User: The target is a CoA binding domain protein from Bacillota.

Target sequence: MTIQQALDQKVWAVIGATDKTEKFGYKIYKCLKDHGYEVYPVNPNVAEVDGDKCYSSLSALPVVPAVVDFVVPESAGLAALDECKELGISTVWLQPGADKPSVVEKAHALNLHVIQDCVLVQLP

Starting nanobody: QVQLVETGGGLVQPGGSLRLSCTASGFINEDEWSYWVRQAPGKGLEWLSGINYSGSVTSYARSVKGRFTISRDNAKNTLYLQMNSLQPDDTAVYFCVKLEVFDDFESFAMYWGQGTQVTVSS

This is the structural model for those sequences.
Amino acid sequence: MTIQQALDQKVWAVIGATDKTEKFGYKIYKCLKDHGYEVYPVNPNVAEVDGDKCYSSLSALPVVPAVVDFVVPESAGLAALDECKELGISTVWLQPGADKPSVVEKAHALNLHVIQDCVLVQLP
Amino acid sequence: QVQLVETGGGLVQPGGSLRLSCTASGFINEDEWSYWVRQAPGKGLEWLSGINYSGSVTSYARSVKGRFTISRDNAKNTLYLQMNSLQPDDTAVYFCVKLEVFDDFESFAMYWGQGTQVTVSS
């Protein structure tokens, strides 16, 4: 899957989305929302992001996203990859900082499509 | 403060080559990604290429893949774009962009250069 093919997918989730407007997770979520994507924020510690319901996990989502955007530290990323595989999610987008070698290696080992880039640059 | 300065733009004939440079001043951590972006007259911004800090991951837009090569020299804090087989449609202002992500994703910084003009004309 190419960067452009992933950006053509309508339904996304952002793991690490947050209601703190200065954080990367908020800006990633807001960028996708403002560009017309059907994007779901996922963070077990947050009730809402930008006025939208935030979900505790990928399994709690009302739909299966085509792309999961990772804005989380290494350990949370490794756990979320298992959840992606379990739910049949095939494409993961690893933002800068979330693309530690262990996370990338595990995503490949799970036969997931891996993108390492930043949506803020791709969707200016 | 981090500042980015692009050099190497100019006038070139179709089929020609140019090498752009972007030198960063100030400290940027090793979790940064660097990009080249351009803006043709009357058009929006177009992402061209990206590279992570180590250089182990690179990416290219379809319009430039095979003609443009991104690289970096971290000892010189310099990002490069080698542009070959230039066409009139490559005429644009070219920008260097750097994205720095801070610990625990609390914040990030996006730095832009002033841009350098590339004109491809016979």

Model: All structures and binding effects here are computed, not measured.

User: Binder L99 touches target F24, P96 and C118, and binder F105 touches target F24, V71, V72, P73, G97 and A98. Is binding preserved, improved or reduced following L99->Y and F105->M?

Model: Predicted binding is reduced. This mutant has no reliable pose, so contacts cannot show which change is responsible.

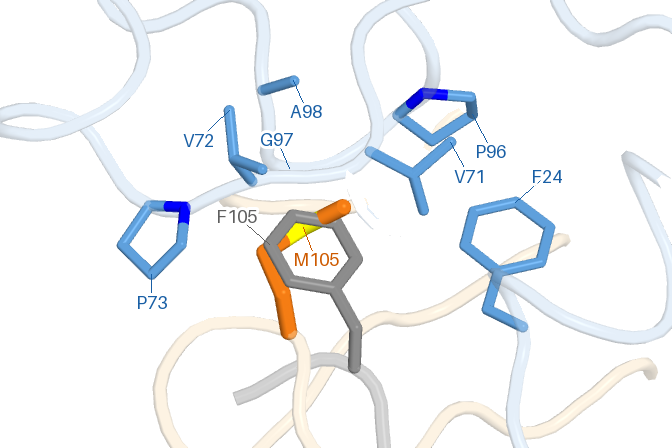
F105->M near target F24 and P73, with the old side chain gray, the new orange and target residues blue. Each close-up shows one of several predicted models, with close polar atoms joined by dashes; the text goes by what most predictions agree on, which may be fewer bonds.

User: Binder S56 has no steady contact, while F108 meets target F24, K27 and L120. Does S56->T with F108->Y improve or worsen binding?

Model: Neither; the prediction is neutral. T56 stays free and Y108 keeps the same partners, suggesting either aromatic ring fits.

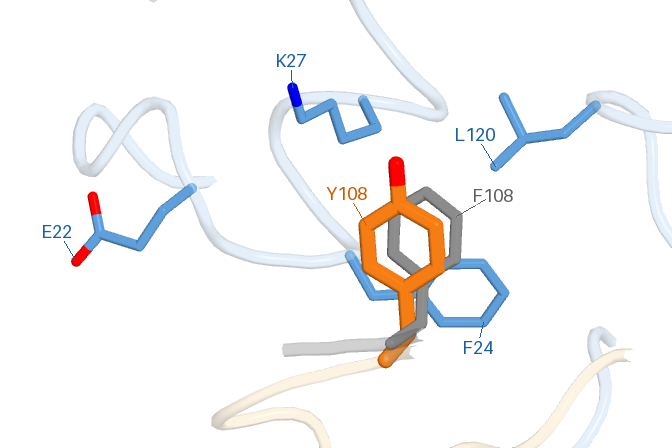
F108->Y near target F24, K27 and L120.

User: Binder Y35 hydrogen-bonds to target D117 and rests against V121. Does Y35->M improve affinity?

Model: No, predicted affinity drops. No dependable pose emerges, though losing the ring may remove useful packing.

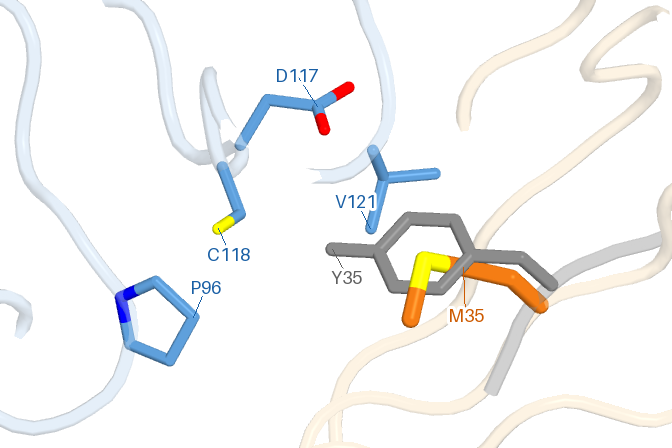
Y35->M near target D117 and V121.

User: Binder F105 covers the patch around target V71, and binder S107 grazes target E22. With F105->G and S107->D, should we expect improvement?

Model: Yes, improvement is expected, and both changes carry forward. G105 only brushes the patch, but D107 forms a salt bridge with target K23, and binder E106 gains a backbone hydrogen bond with target F24. These may outweigh the lost packing, though neither change is isolated.

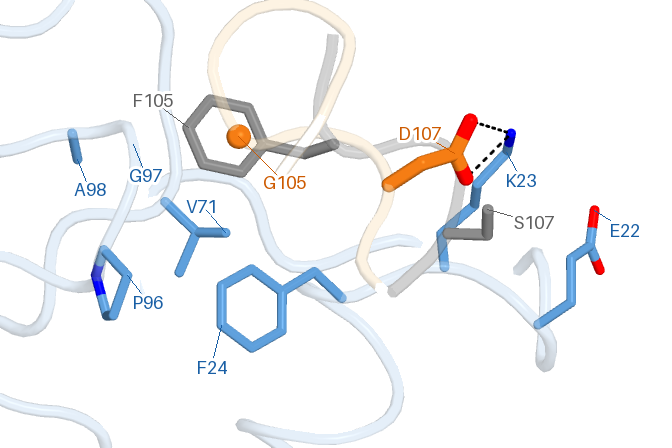
F105->G and S107->D near target K23, F24 and V71.

User: Binder W33 lies against target P96 and Q116. Can the W33->L mutant out-bind the best design so far?

Model: No, it is predicted to fall far short. Leucine keeps only P96, and binder D104 loses target P73. A short, branched side chain may span this surface poorly.

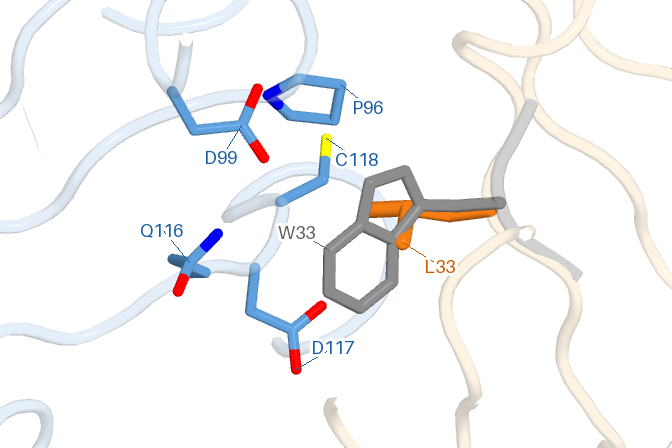
W33->L near target P96 and Q116.

User: Binder G105 skims target F24, V71, P96 and G97. After G105->S, is binding more or less avid?

Model: Apparently neither; modelled binding is unchanged. Serine hydrogen-bonds to the backbone of target G97 and A98, perhaps only repaying the cost of displacing water. Glycine stays.

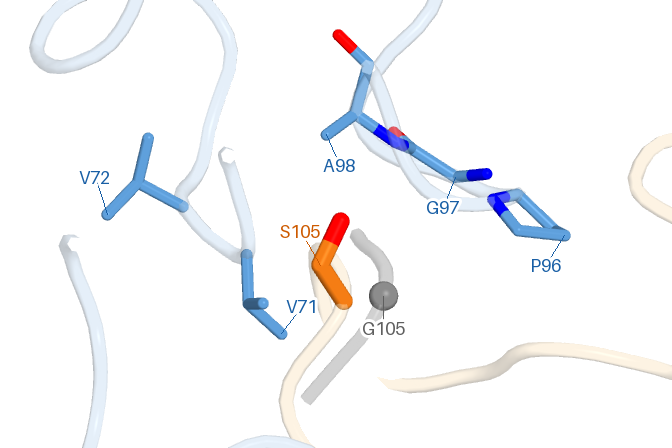
G105->S near target G97 and A98.

User: Binder L99 contacts target F24, P96 and C118. Is binding preserved, improved or reduced following L99->G?

Model: Preserved, in the prediction. Glycine has no steady contact and the binder sits differently, which may compensate. Leucine stays.

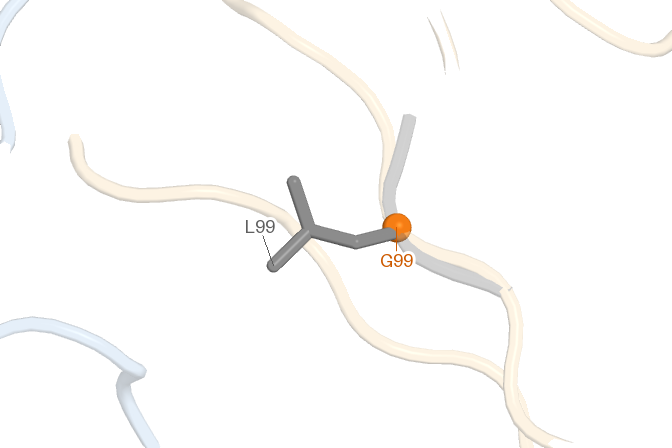
L99->G, with the old binder laid onto the new pose and no target residue close enough to draw.

User: Binder M110 lightly touches target L120 and V121. Does M110->L improve or worsen binding?

Model: Neither; it is computed to be neutral. Leucine loses those contacts, which probably contribute little.

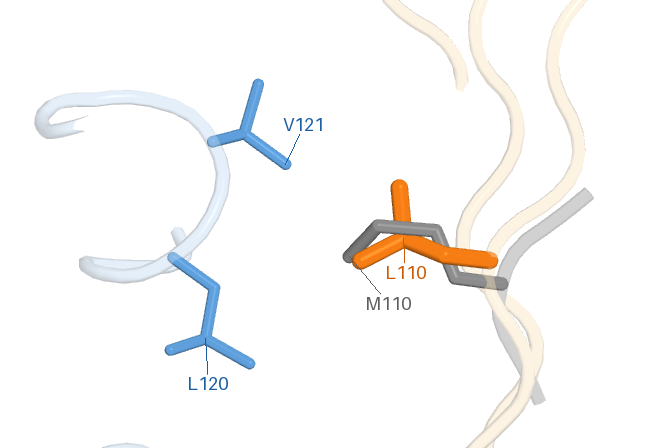
M110->L near target L120 and V121.

User: Binder D107 salt-bridges target K23, and binder M110 brushes target L120 and V121. Does D107->S with M110->I improve affinity?

Model: No, predicted affinity drops sharply. S107 holds K23 by a hydrogen bond instead, I110 grazes L120, and binder D104 loses target P73. Reduced contact at 107 or branching at 110 could be responsible.

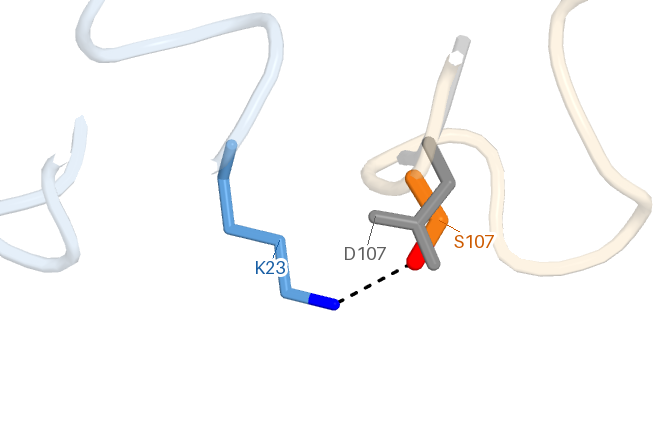
D107->S near target K23.

User: Binder V101 sits against target P96. If we introduce V101->W, should we expect improvement?

Model: No, expect a decline. Tryptophan reaches target V72, P73 and G97, but the pose shifts. Despite some new contacts, binder W33 loses target Q116 and binder Y35 loses its hydrogen bond to target D117. The bulk probably displaces the binder.

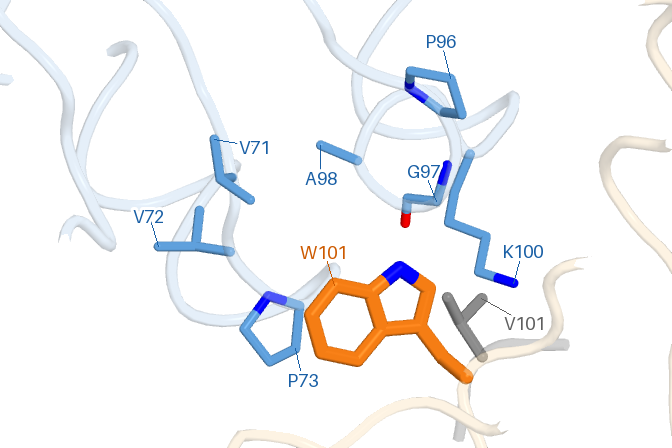
V101->W near target V72, P73 and G97, with the old binder laid onto the new pose.

User: Binder G105 skims the target's V71 patch, while binder E106 touches target K23 and bonds to F24's backbone. Can G105->I with E106->W out-bind the best design so far?

Model: No, it falls short in the prediction. The pose shifts, W106 takes over the patch and I105 has no steady partner. Losing the backbone bond may be the cost.

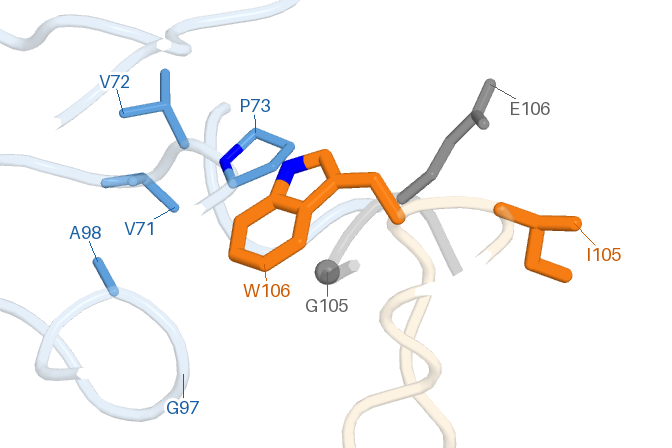
E106->W and G105->I near target V71 and P73, with the old binder laid onto the new pose.

User: Binder Y35 contacts target D117 and V121, and binder D107 pairs with target K23. After Y35->H and D107->Y, is binding more or less avid?

Model: Apparently neither; predicted binding holds. H35 keeps V121 without the D117 hydrogen bond. Y107 leans on K23, while binder E106 takes over the salt bridge, possibly compensating.

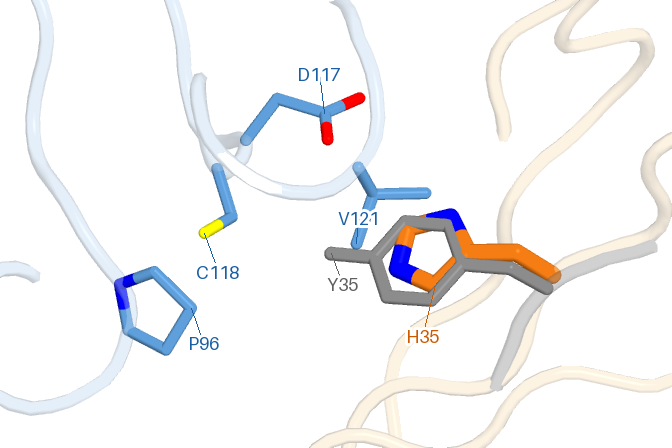
Y35->H near target D117 and V121.

User: Binder W33 meets target P96 and Q116, and binder D107 meets target K23. Is binding preserved, improved or reduced following W33->Y and D107->W?

Model: It is expected to be preserved. Y33 keeps P96 and hydrogen-bonds to target D99. W107 lies against target E22 and K23, and binder E106 again bridges to K23. Gains and losses seem to balance.

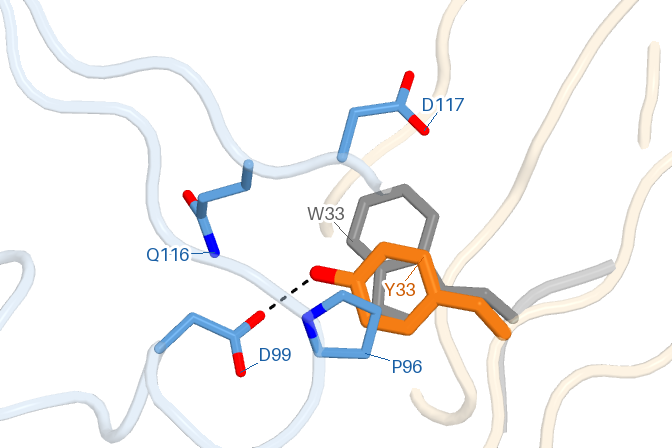
W33->Y near target P96 and D99.

User: Binder D31 grazes target K100, and binder Y35 contacts target D117 and V121. Does D31->E with Y35->H improve or worsen binding?

Model: Neither, by prediction. The longer E31 forms a salt bridge with K100, perhaps offsetting the hydrogen bond H35 lacks. The best design so far still carries only F105->G and S107->D.

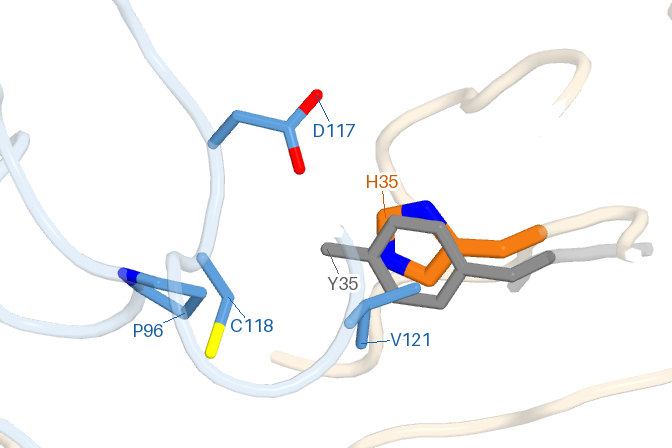
Y35->H near target D117 and V121.

User: Binder W33 rests on target P96 and Q116, and binder G105 scarcely reaches the target's V71 patch. Does W33->M with G105->L improve affinity?

Model: Yes, predicted affinity improves, and both carry forward. M33 touches target P96 and D117, while L105 nestles against target F24, V71, V72, P73, G97 and A98. Refilling this nonpolar patch plausibly helps, but the credit cannot be divided.

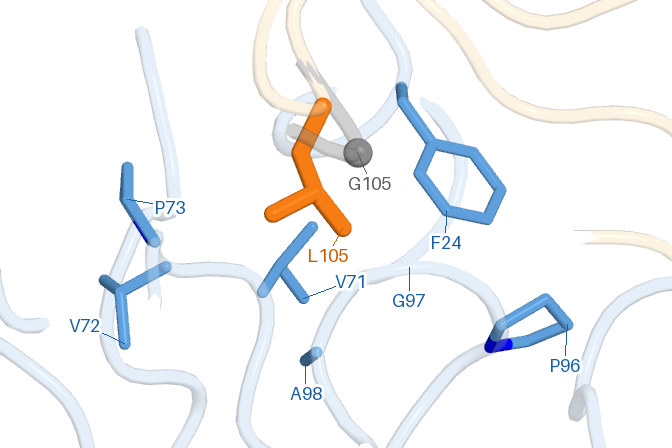
G105->L near target F24, V71 and P73.

User: Binder D107 still salt-bridges target K23. With D107->Q, should we expect improvement?

Model: Yes, improvement is expected, and glutamine is kept. It only brushes target E22 and K23, which does not explain the gain. Indirect effects might: binder W47 reaches target I3, and binder D31 no longer sits close to the like-charged target D99.

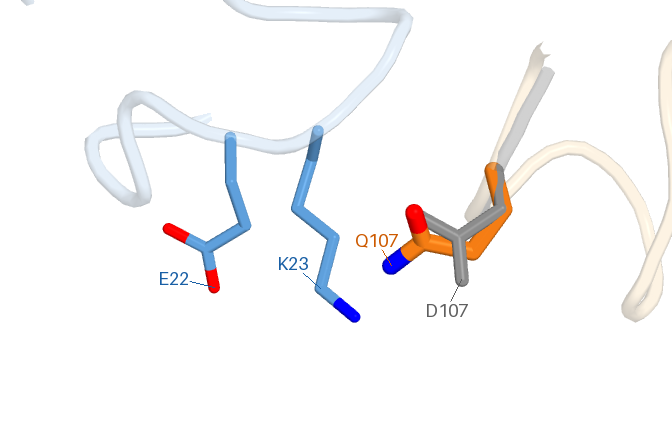
D107->Q near target E22 and K23.

User: Binder M33 touches target P96 and D117. Can the M33->R mutant out-bind the best design so far?

Model: No, it is predicted to fall short. Arginine keeps P96 and salt-bridges target D99, but leaves D117. Binder Y35 and E106 also lose hydrogen bonds to the target backbone at C118 and F24, probably outweighing the new charge pair.

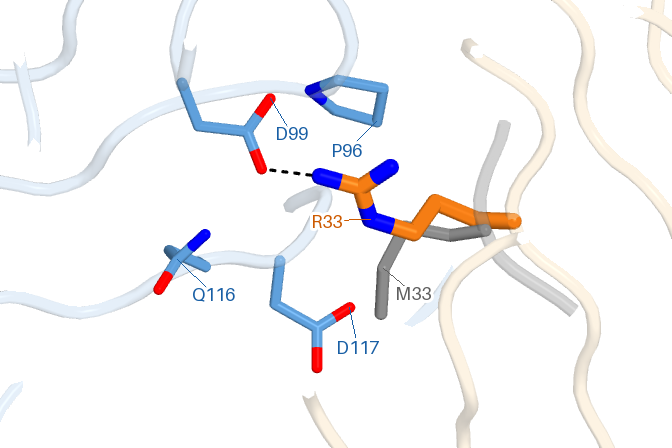
M33->R near target P96, D99 and D117.

User: Which design ranks best overall?

Model: The one carrying W33->M, F105->L and S107->Q relative to the start. Its predicted binding is far better than the starting design's, with moderate confidence in the interface.

Final sequence: QVQLVETGGGLVQPGGSLRLSCTASGFINEDEMSYWVRQAPGKGLEWLSGINYSGSVTSYARSVKGRFTISRDNAKNTLYLQMNSLQPDDTAVYFCVKLEVFDDLEQFAMYWGQGTQVTVSS

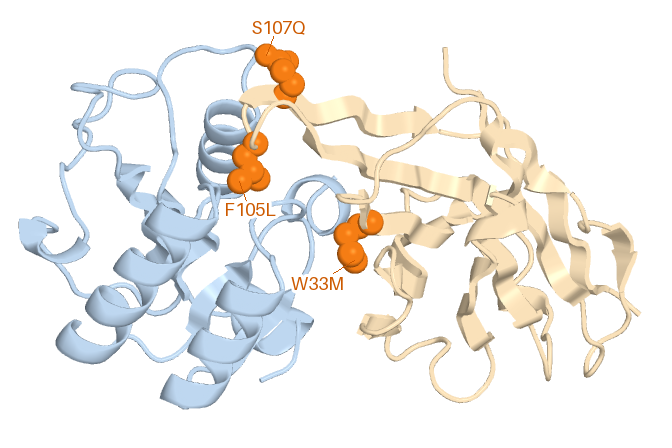
The final complex, target pale blue and binder pale orange, with side chains that differ from the start as orange spheres.

User: What does this target want from a binder?

Model: The predictions favor nonpolar packing from CDR3: leucine at 105 on the target's F24, V71 and P73 patch, compact valine at 101 against target P96, and an aromatic ring at 108 against target F24, K27 and L120. Binder E106 adds a backbone bond to target F24. At 107, glutamine outranks aspartate, so a salt bridge there appears optional.

In CDR1, they favor methionine or an aromatic residue at 33, reaching from target P96 to a neighboring residue, and a ring at 35 against target V121, with tyrosine also bonding to target D117.

They disfavor leucine or arginine at binder position 33, methionine at 35 and tryptophan at 101. The pairs L99->Y with F105->M, D107->S with M110->I, and G105->I with E106->W also rank lower. New contacts tend not to pay when they displace existing hydrogen bonds to the target's backbone.